User: The target is an Smr/MutS family protein from Oscillospiraceae: MRFKREGPVAVVDLHGVYEREARMLLEGWLNQAPEEVQELRVIHGYQRGTVLRDMVREEFAHPRVAVVLPSLNPGETRLLLRNPGKEKRTGPQTHGKKRGR

The starting binder is a nanobody, numbered sequentially: QVQLVESGGGLVQAGGSLRLACIASGRIFSIYIMAWFRQAPGKEREFVAAIERIGDQTYYGESVKGRFTISRDNAKNTVYLQMNRLKPEDTAVYFCAANNRAGIKILKGLADGFWGQGTQVTVSS

Predicted complex (target, then binder):
Amino acid sequence: MRFKREGPVAVVDLHGVYEREARMLLEGWLNQAPEEVQELRVIHGYQRGTVLRDMVREEFAHPRVAVVLPSLNPGETRLLLRNPGKEKRTGPQTHGKKRGR
Amino acid sequence: QVQLVESGGGLVQAGGSLRLACIASGRIFSIYIMAWFRQAPGKEREFVAAIERIGDQTYYGESVKGRFTISRDNAKNTVYLQMNRLKPEDTAVYFCAANNRAGIKILKGLADGFWGQGTQVTVSS
Repeated sequence: MRFKREGPVAVVDLHGVYEREARMLLEGWLNQAPEEVQELRVIHGYQRGTVLRDMVREEFAHPRVAVVLPSLNPGETRLLLRNPGKEKRTGPQTHGKKRGR
Repeated sequence: QVQLVESGGGLVQAGGSLRLACIASGRIFSIYIMAWFRQAPGKEREFVAAIERIGDQTYYGESVKGRFTISRDNAKNTVYLQMNRLKPEDTAVYFCAANNRAGIKILKGLADGFWGQGTQVTVSS
């Protein structure tokens, strides 16, 4: 299973995943991540290129992610997660500008 | 735009405590995630602690967890760093940072947003 959880920490292994798919997997999981999860550790590698690492560390953004920290392991990045709050657990409810108006 | 001014640094013996403060001037402070970073000579800037806009959640670097406490007083536009059980390894310039984006990114000690000038903390043996 790609995502594993042990208490407040989750780990995802994105080795061998194309950058676009990796971005979608991260976004999808974070949209539904249990509120008790305080950290997601992302394994992305570094030896065969840095595309995933650079996406995770520099480009990726999500409302659940408060702090992005490098790990001592250069193939890993730590995402410290914020609590989603009671009234909102996902992004804006609009999916387009033609939502009934 | 916001200006950040740190204070409370100084010289302290190992095992001692210091309380840093960072006062923000400008727009309403409560719209910013506040953070502390530090930089020792010859090293990259290191994440120390961060606190959410209303103070309901805090985050800590591994080297300071359990010893340092970040807090904020939005009425005074101030964020604090209580540093206990200080070690010589805590010697650094401590910087306050503010960001109103969804997250604070730390790549090689860099963060998006506004930065203070820093305050020196020196912990002697």

Model: All structures and changes in binding described here are computed predictions, not measurements.

User: The first trial is Gln57Asn, in the binder's CDR2. What happens?

Model: The mutant is predicted to bind better and becomes the working design. The shorter amide gives up a hydrogen bond to the target's Leu81 backbone, keeps one to the Asn83 backbone, and packs against Asn83 as well as Arg82. Next door, binder Asp56 gains a backbone hydrogen bond with target Lys86, so the benefit may come from how the whole loop settles.

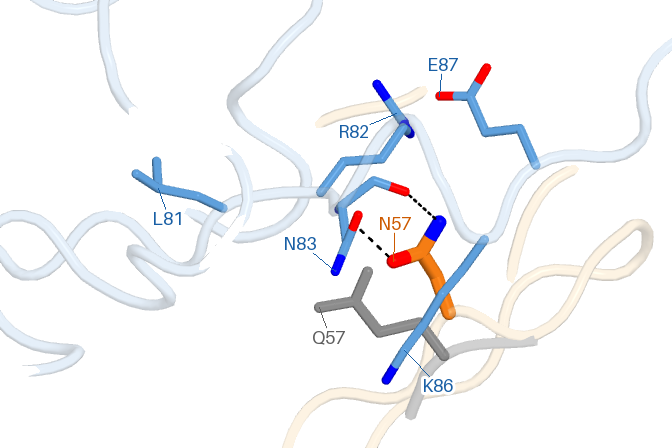
Gln57Asn near target Leu81, Arg82 and Asn83, with the old side chain gray, the new one orange and target residues blue. Here and below, any dashes link polar atoms that lie close in one sampled model; the text follows the consensus of the predictions, so the two can differ.

User: What about Tyr59Ile, also in CDR2?

Model: It is expected to reduce affinity sharply and is dropped. The tyrosine lies across target Ala66, Val67, Leu80 and Arg82, whereas the mutant has no reliable pose. A small, branched side chain probably cannot cover that broad, largely nonpolar patch.

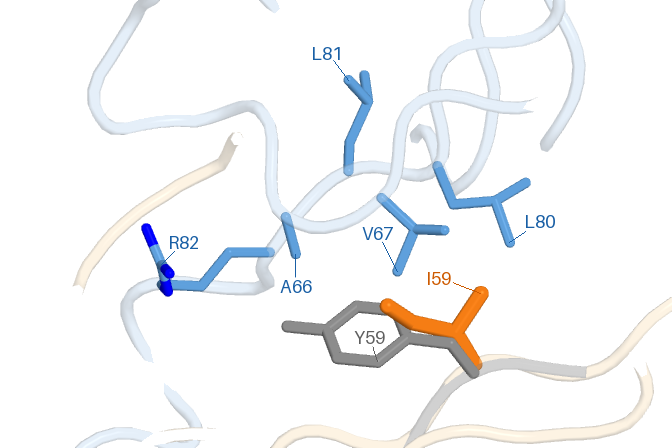
Tyr59Ile overlaid on the earlier pose, beside target Ala66, Val67, Leu80 and Arg82.

User: And Ile54Lys in CDR2 with Lys105Phe in CDR3?

Model: The pair is predicted to bind far worse and is discarded. Ile54 rests against target Lys88, so a lysine there might be repelled. Lys105 touches target Glu58 and Val68 and hydrogen-bonds to the Glu58 backbone, which a phenylalanine ring cannot do. No convincing pose emerges, and either mutation could be responsible.

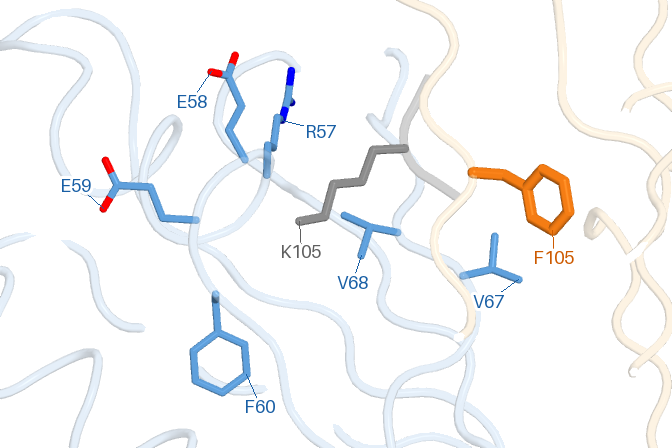
Lys105Phe overlaid on the earlier pose, near target Glu58 and Val68.

User: How does Asp56Tyr fare in CDR2?

Model: It is predicted to impair binding, so Asp56 stays. Tyrosine packs against target Lys86 and Arg89, but the backbone hydrogen bond with Lys86 disappears. Removing a negative charge beside these basic residues may also hurt.

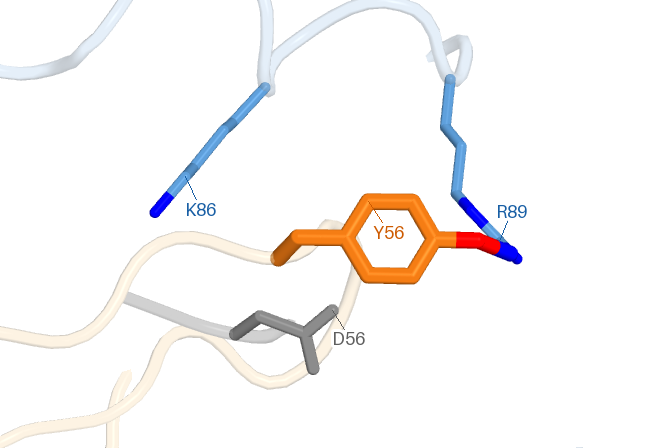
Asp56Tyr beside target Lys86 and Arg89.

User: What if Asn57His is combined with Ile104Leu and Lys105Asn in CDR3?

Model: A large drop in affinity is expected, and none is kept. Originally, Asn57 bonds to the target's Asn83 backbone, Ile104 grazes Ala66 and Val67, and Lys105 bonds to the Glu58 backbone. The mutant cannot be placed with confidence, and the mutations' individual effects are unresolved.

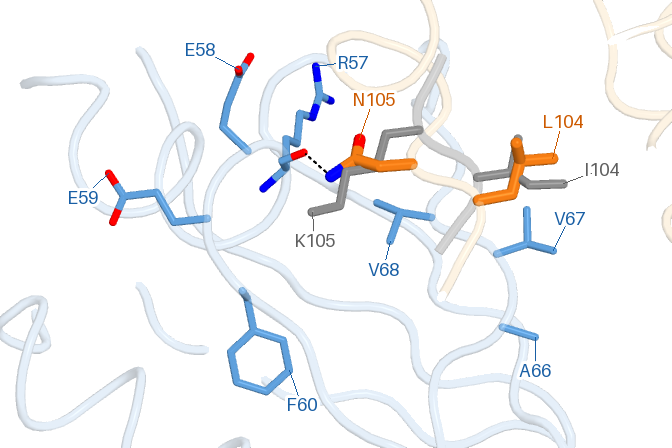
Lys105Asn and Ile104Leu near target Glu58, Ala66, Val67 and Val68.

User: Next come Ala102Pro and Ile106Val, both in CDR3.

Model: Together they are predicted to improve binding, and both join the working design. Position 102 has no steady contact before or after, though proline may stiffen the loop. Ile106 brushes target Val68 and Leu69, while valine brushes Val65, Ala66 and Val68. The pose also shifts, bringing binder Ile33 against target Ala66 and binder Phe37 against Leu69, so neither mutation can be credited alone.

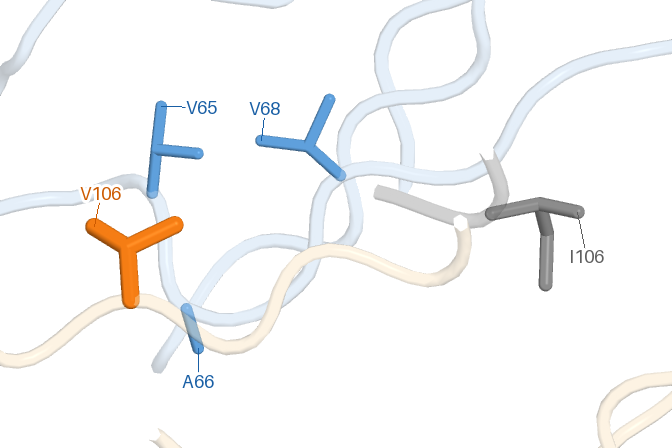
Ile106Val near target Val65, Ala66 and Val68, with the old binder overlaid on the new pose.

User: What do Gly103Thr, Lys105Tyr and Gly109Pro do in the same loop?

Model: This combination is expected to enhance affinity and is carried forward. Unlike the glycine, Thr103 touches target Val65 and hydrogen-bonds to its backbone. Position 105 trades a backbone bond to target Arg82 for ring packing against Arg57, Glu58 and Val68, plus a hydrogen bond to the Phe60 backbone. Pro109 loses glycine's backbone bond with Val68.

The pose moves again, and the binder's framework Glu62 forms a salt bridge with target Arg78. The new contacts plausibly outweigh those lost, but the credit is shared.

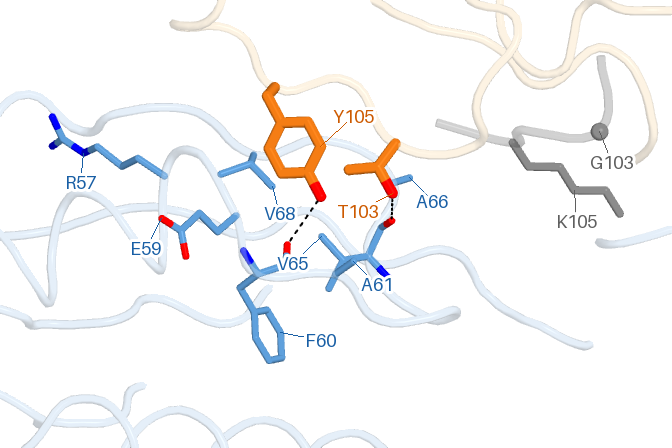
Lys105Tyr and Gly103Thr near target Arg57, Phe60, Val65 and Val68, with the old binder overlaid on the new pose.

User: What about Ile104Leu alone?

Model: The mutant is predicted to bind better and becomes the working design. Leucine keeps the backbone hydrogen bonds with target Ala66 and Val68 and adds packing on Val67, although binder Thr103 stops packing on Val65. Branching farther from the backbone may fit this nonpolar strand better. Its earlier showing in a triple mutant thus says little about leucine itself.

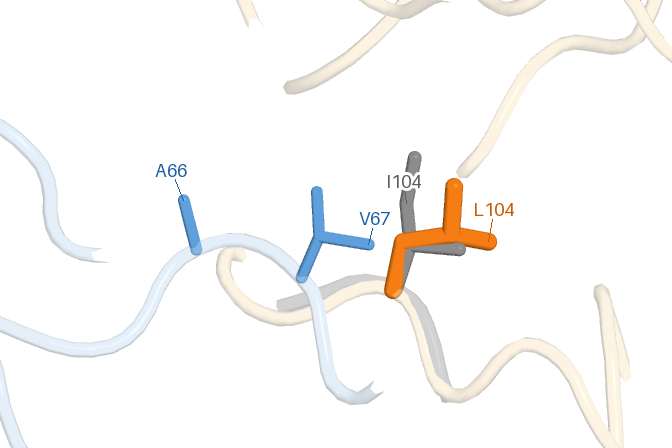
Ile104Leu beside target Ala66 and Val67.

User: And Leu110Lys, farther along CDR3?

Model: Predicted binding is essentially unchanged, and Leu110 stays. Neither side chain makes lasting contact with the target, which probably explains why the charge is tolerated.

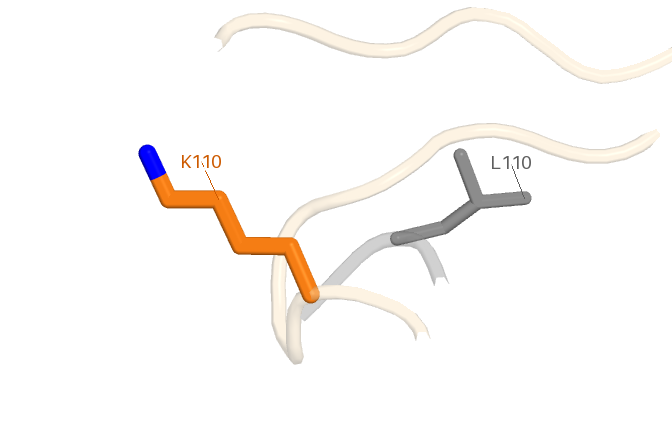
Leu110Lys, with no target residue close enough to draw.

User: How about Tyr59Phe, Tyr105Leu and Val106Ile together?

Model: They are predicted to impair binding severely and are set aside. Phe59 keeps the tyrosine's contacts and adds target Leu81. Ile106 retains the backbone bond with Val68, with its packing shifting from Val68 to Val67. Leu105 still touches Glu58 and Val68 but loses the bond to the Phe60 backbone. That loss is a plausible cause, though this trial does not isolate it.

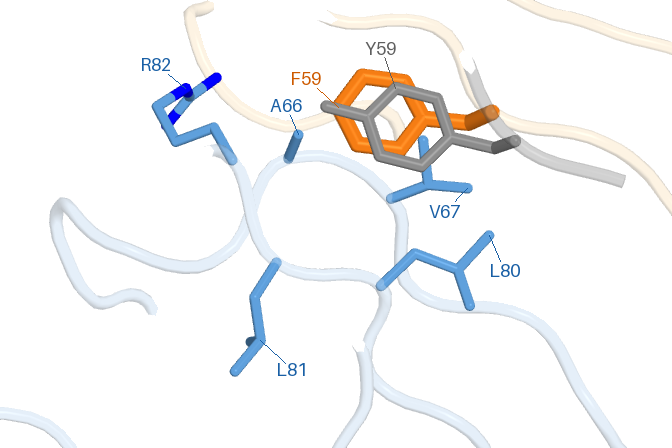
Tyr59Phe beside target Ala66, Val67, Leu80, Leu81 and Arg82.

User: What does Thr103Trp do in CDR3?

Model: It is expected to reduce affinity greatly, so Thr103 remains. The hydrogen bond to the target's Val65 backbone vanishes, and the bulky ring only skims Ala61, Val65 and Ala66. This spot appears to suit a small hydrogen-bonding side chain.

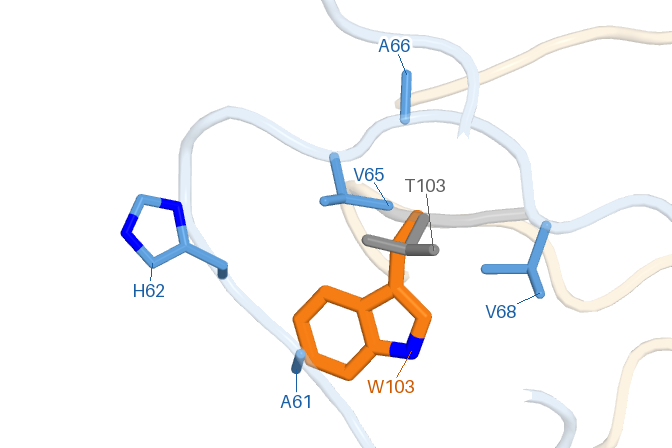
Thr103Trp near target Ala61, Val65 and Ala66.

User: And Ile28Thr in CDR1 with Ala111Gln in CDR3?

Model: The pair is predicted to bind about as well as the working design and is not adopted. Neither position engages the target consistently, before or after.

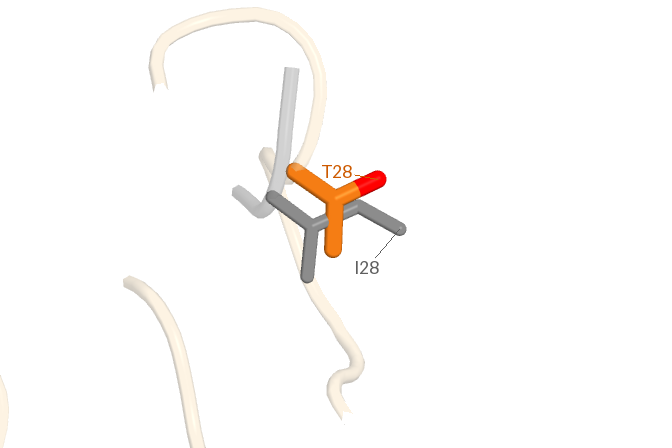
Ile28Thr, with no target residue near enough to show.

User: What about Gly55Thr in CDR2 with Lys108Ser in CDR3?

Model: Affinity is expected to stay about level, and neither is kept. Position 55 swaps a glancing contact with target Lys86 for one with Glu87, while position 108 has no steady partner. Binder Asp56 loses its backbone bond with Lys86, suggesting that this bond is dispensable.

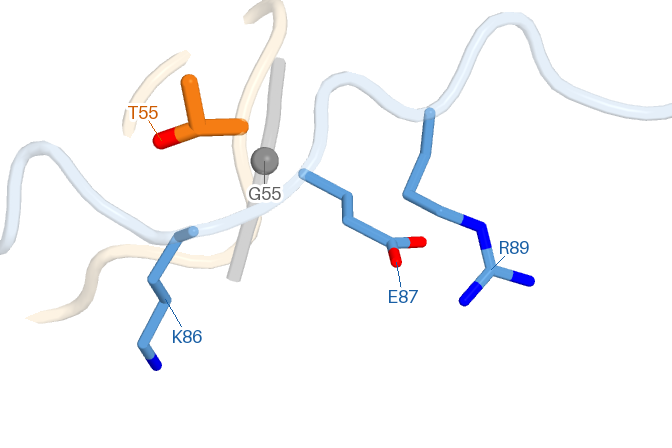
Gly55Thr near target Lys86, Glu87 and Arg89.

User: Now Ile33Pro in CDR1, with Asp56Glu and Tyr105His?

Model: This mutant is predicted to bind much worse and is dropped. Ile33's light contact with target Ala66 and Arg82 disappears, as do Asp56's hold on Lys86 and Tyr105's on Glu58, Phe60 and Val68. Even the binder's unchanged Asn57 lets go of Arg82 and Asn83. The disruption is too widespread to assign to one mutation.

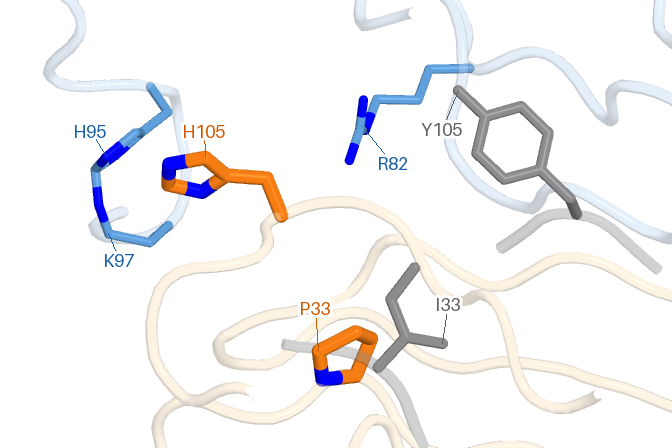
Tyr105His and Ile33Pro with target Arg82, His95 and Lys97, the old binder overlaid on the new pose.

User: What about Lys108Ser by itself?

Model: It makes no real difference to predicted binding, so Lys108 stays. Lysine has no steady contact and serine merely brushes target Glu58, consistent with a peripheral position.

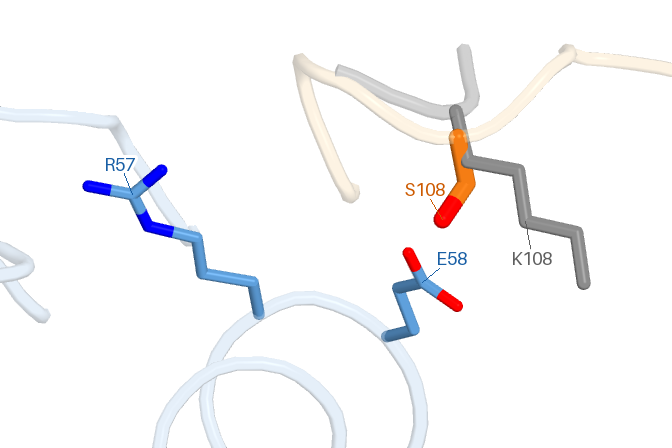
Lys108Ser near target Arg57 and Glu58.

User: And Asn57Lys, back in CDR2?

Model: Expected affinity is about the same, and Asn57 is retained. Lysine gives up asparagine's contacts with target Arg82, Asn83 and Lys86 but hydrogen-bonds to Gln38 and the Leu81 backbone. Binder Asp56 loses its contact with Lys86, while binder Glu52 no longer sits near the like charge of target Glu87. Gains and losses may cancel.

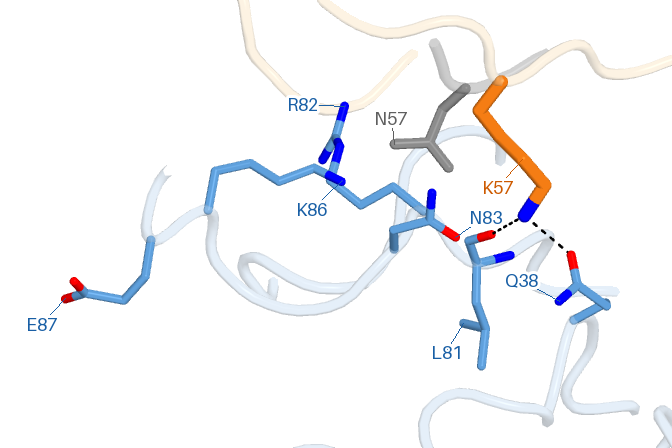
Asn57Lys among target Gln38, Leu81, Arg82, Asn83 and Lys86.

User: Which design is best overall?

Model: The one carrying Gln57Asn, Ala102Pro, Gly103Thr, Ile104Leu, Lys105Tyr, Ile106Val and Gly109Pro. It is predicted to bind far better than the starting nanobody, with a confidently modelled interface.

Its sequence is: QVQLVESGGGLVQAGGSLRLACIASGRIFSIYIMAWFRQAPGKEREFVAAIERIGDNTYYGESVKGRFTISRDNAKNTVYLQMNRLKPEDTAVYFCAANNRPTLYVLKPLADGFWGQGTQVTVSS

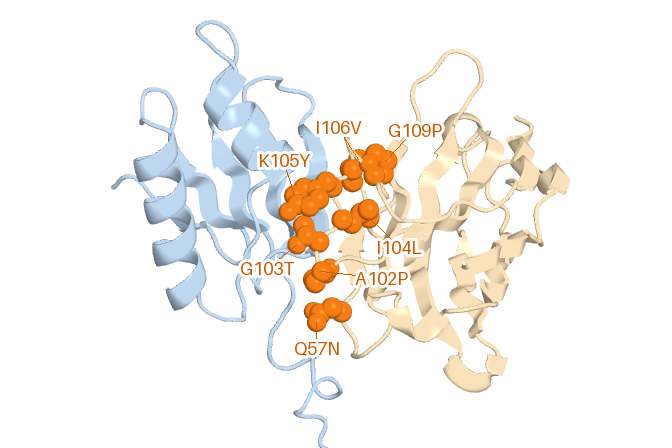
The final complex, with the target pale blue, the binder pale orange and the mutated side chains as orange spheres.

User: What does this target want from a binder?

Model: The predictions favor a CDR3 that pairs with the target's strand at Ala66 and Val68 through backbone hydrogen bonds from binder Leu104 and Val106. Their nonpolar side chains, with framework Phe47, cover target Val67 through Pro70. Alongside, they favor a small hydrogen-bonding residue at binder position 103 and tyrosine at 105, both bonding to target backbone, though Tyr105 is never changed alone.

In CDR2, they favor a broad ring at 59, aspartate over tyrosine at 56, and asparagine or lysine at 57. Binder Glu52 and Glu62 complement target Arg82 and Arg78.

The predictions argue against isoleucine at 59, tryptophan at 103 and, less certainly, replacing Tyr105. The mutations tried at binder positions 28, 55, 108, 110 and 111 offer little either way.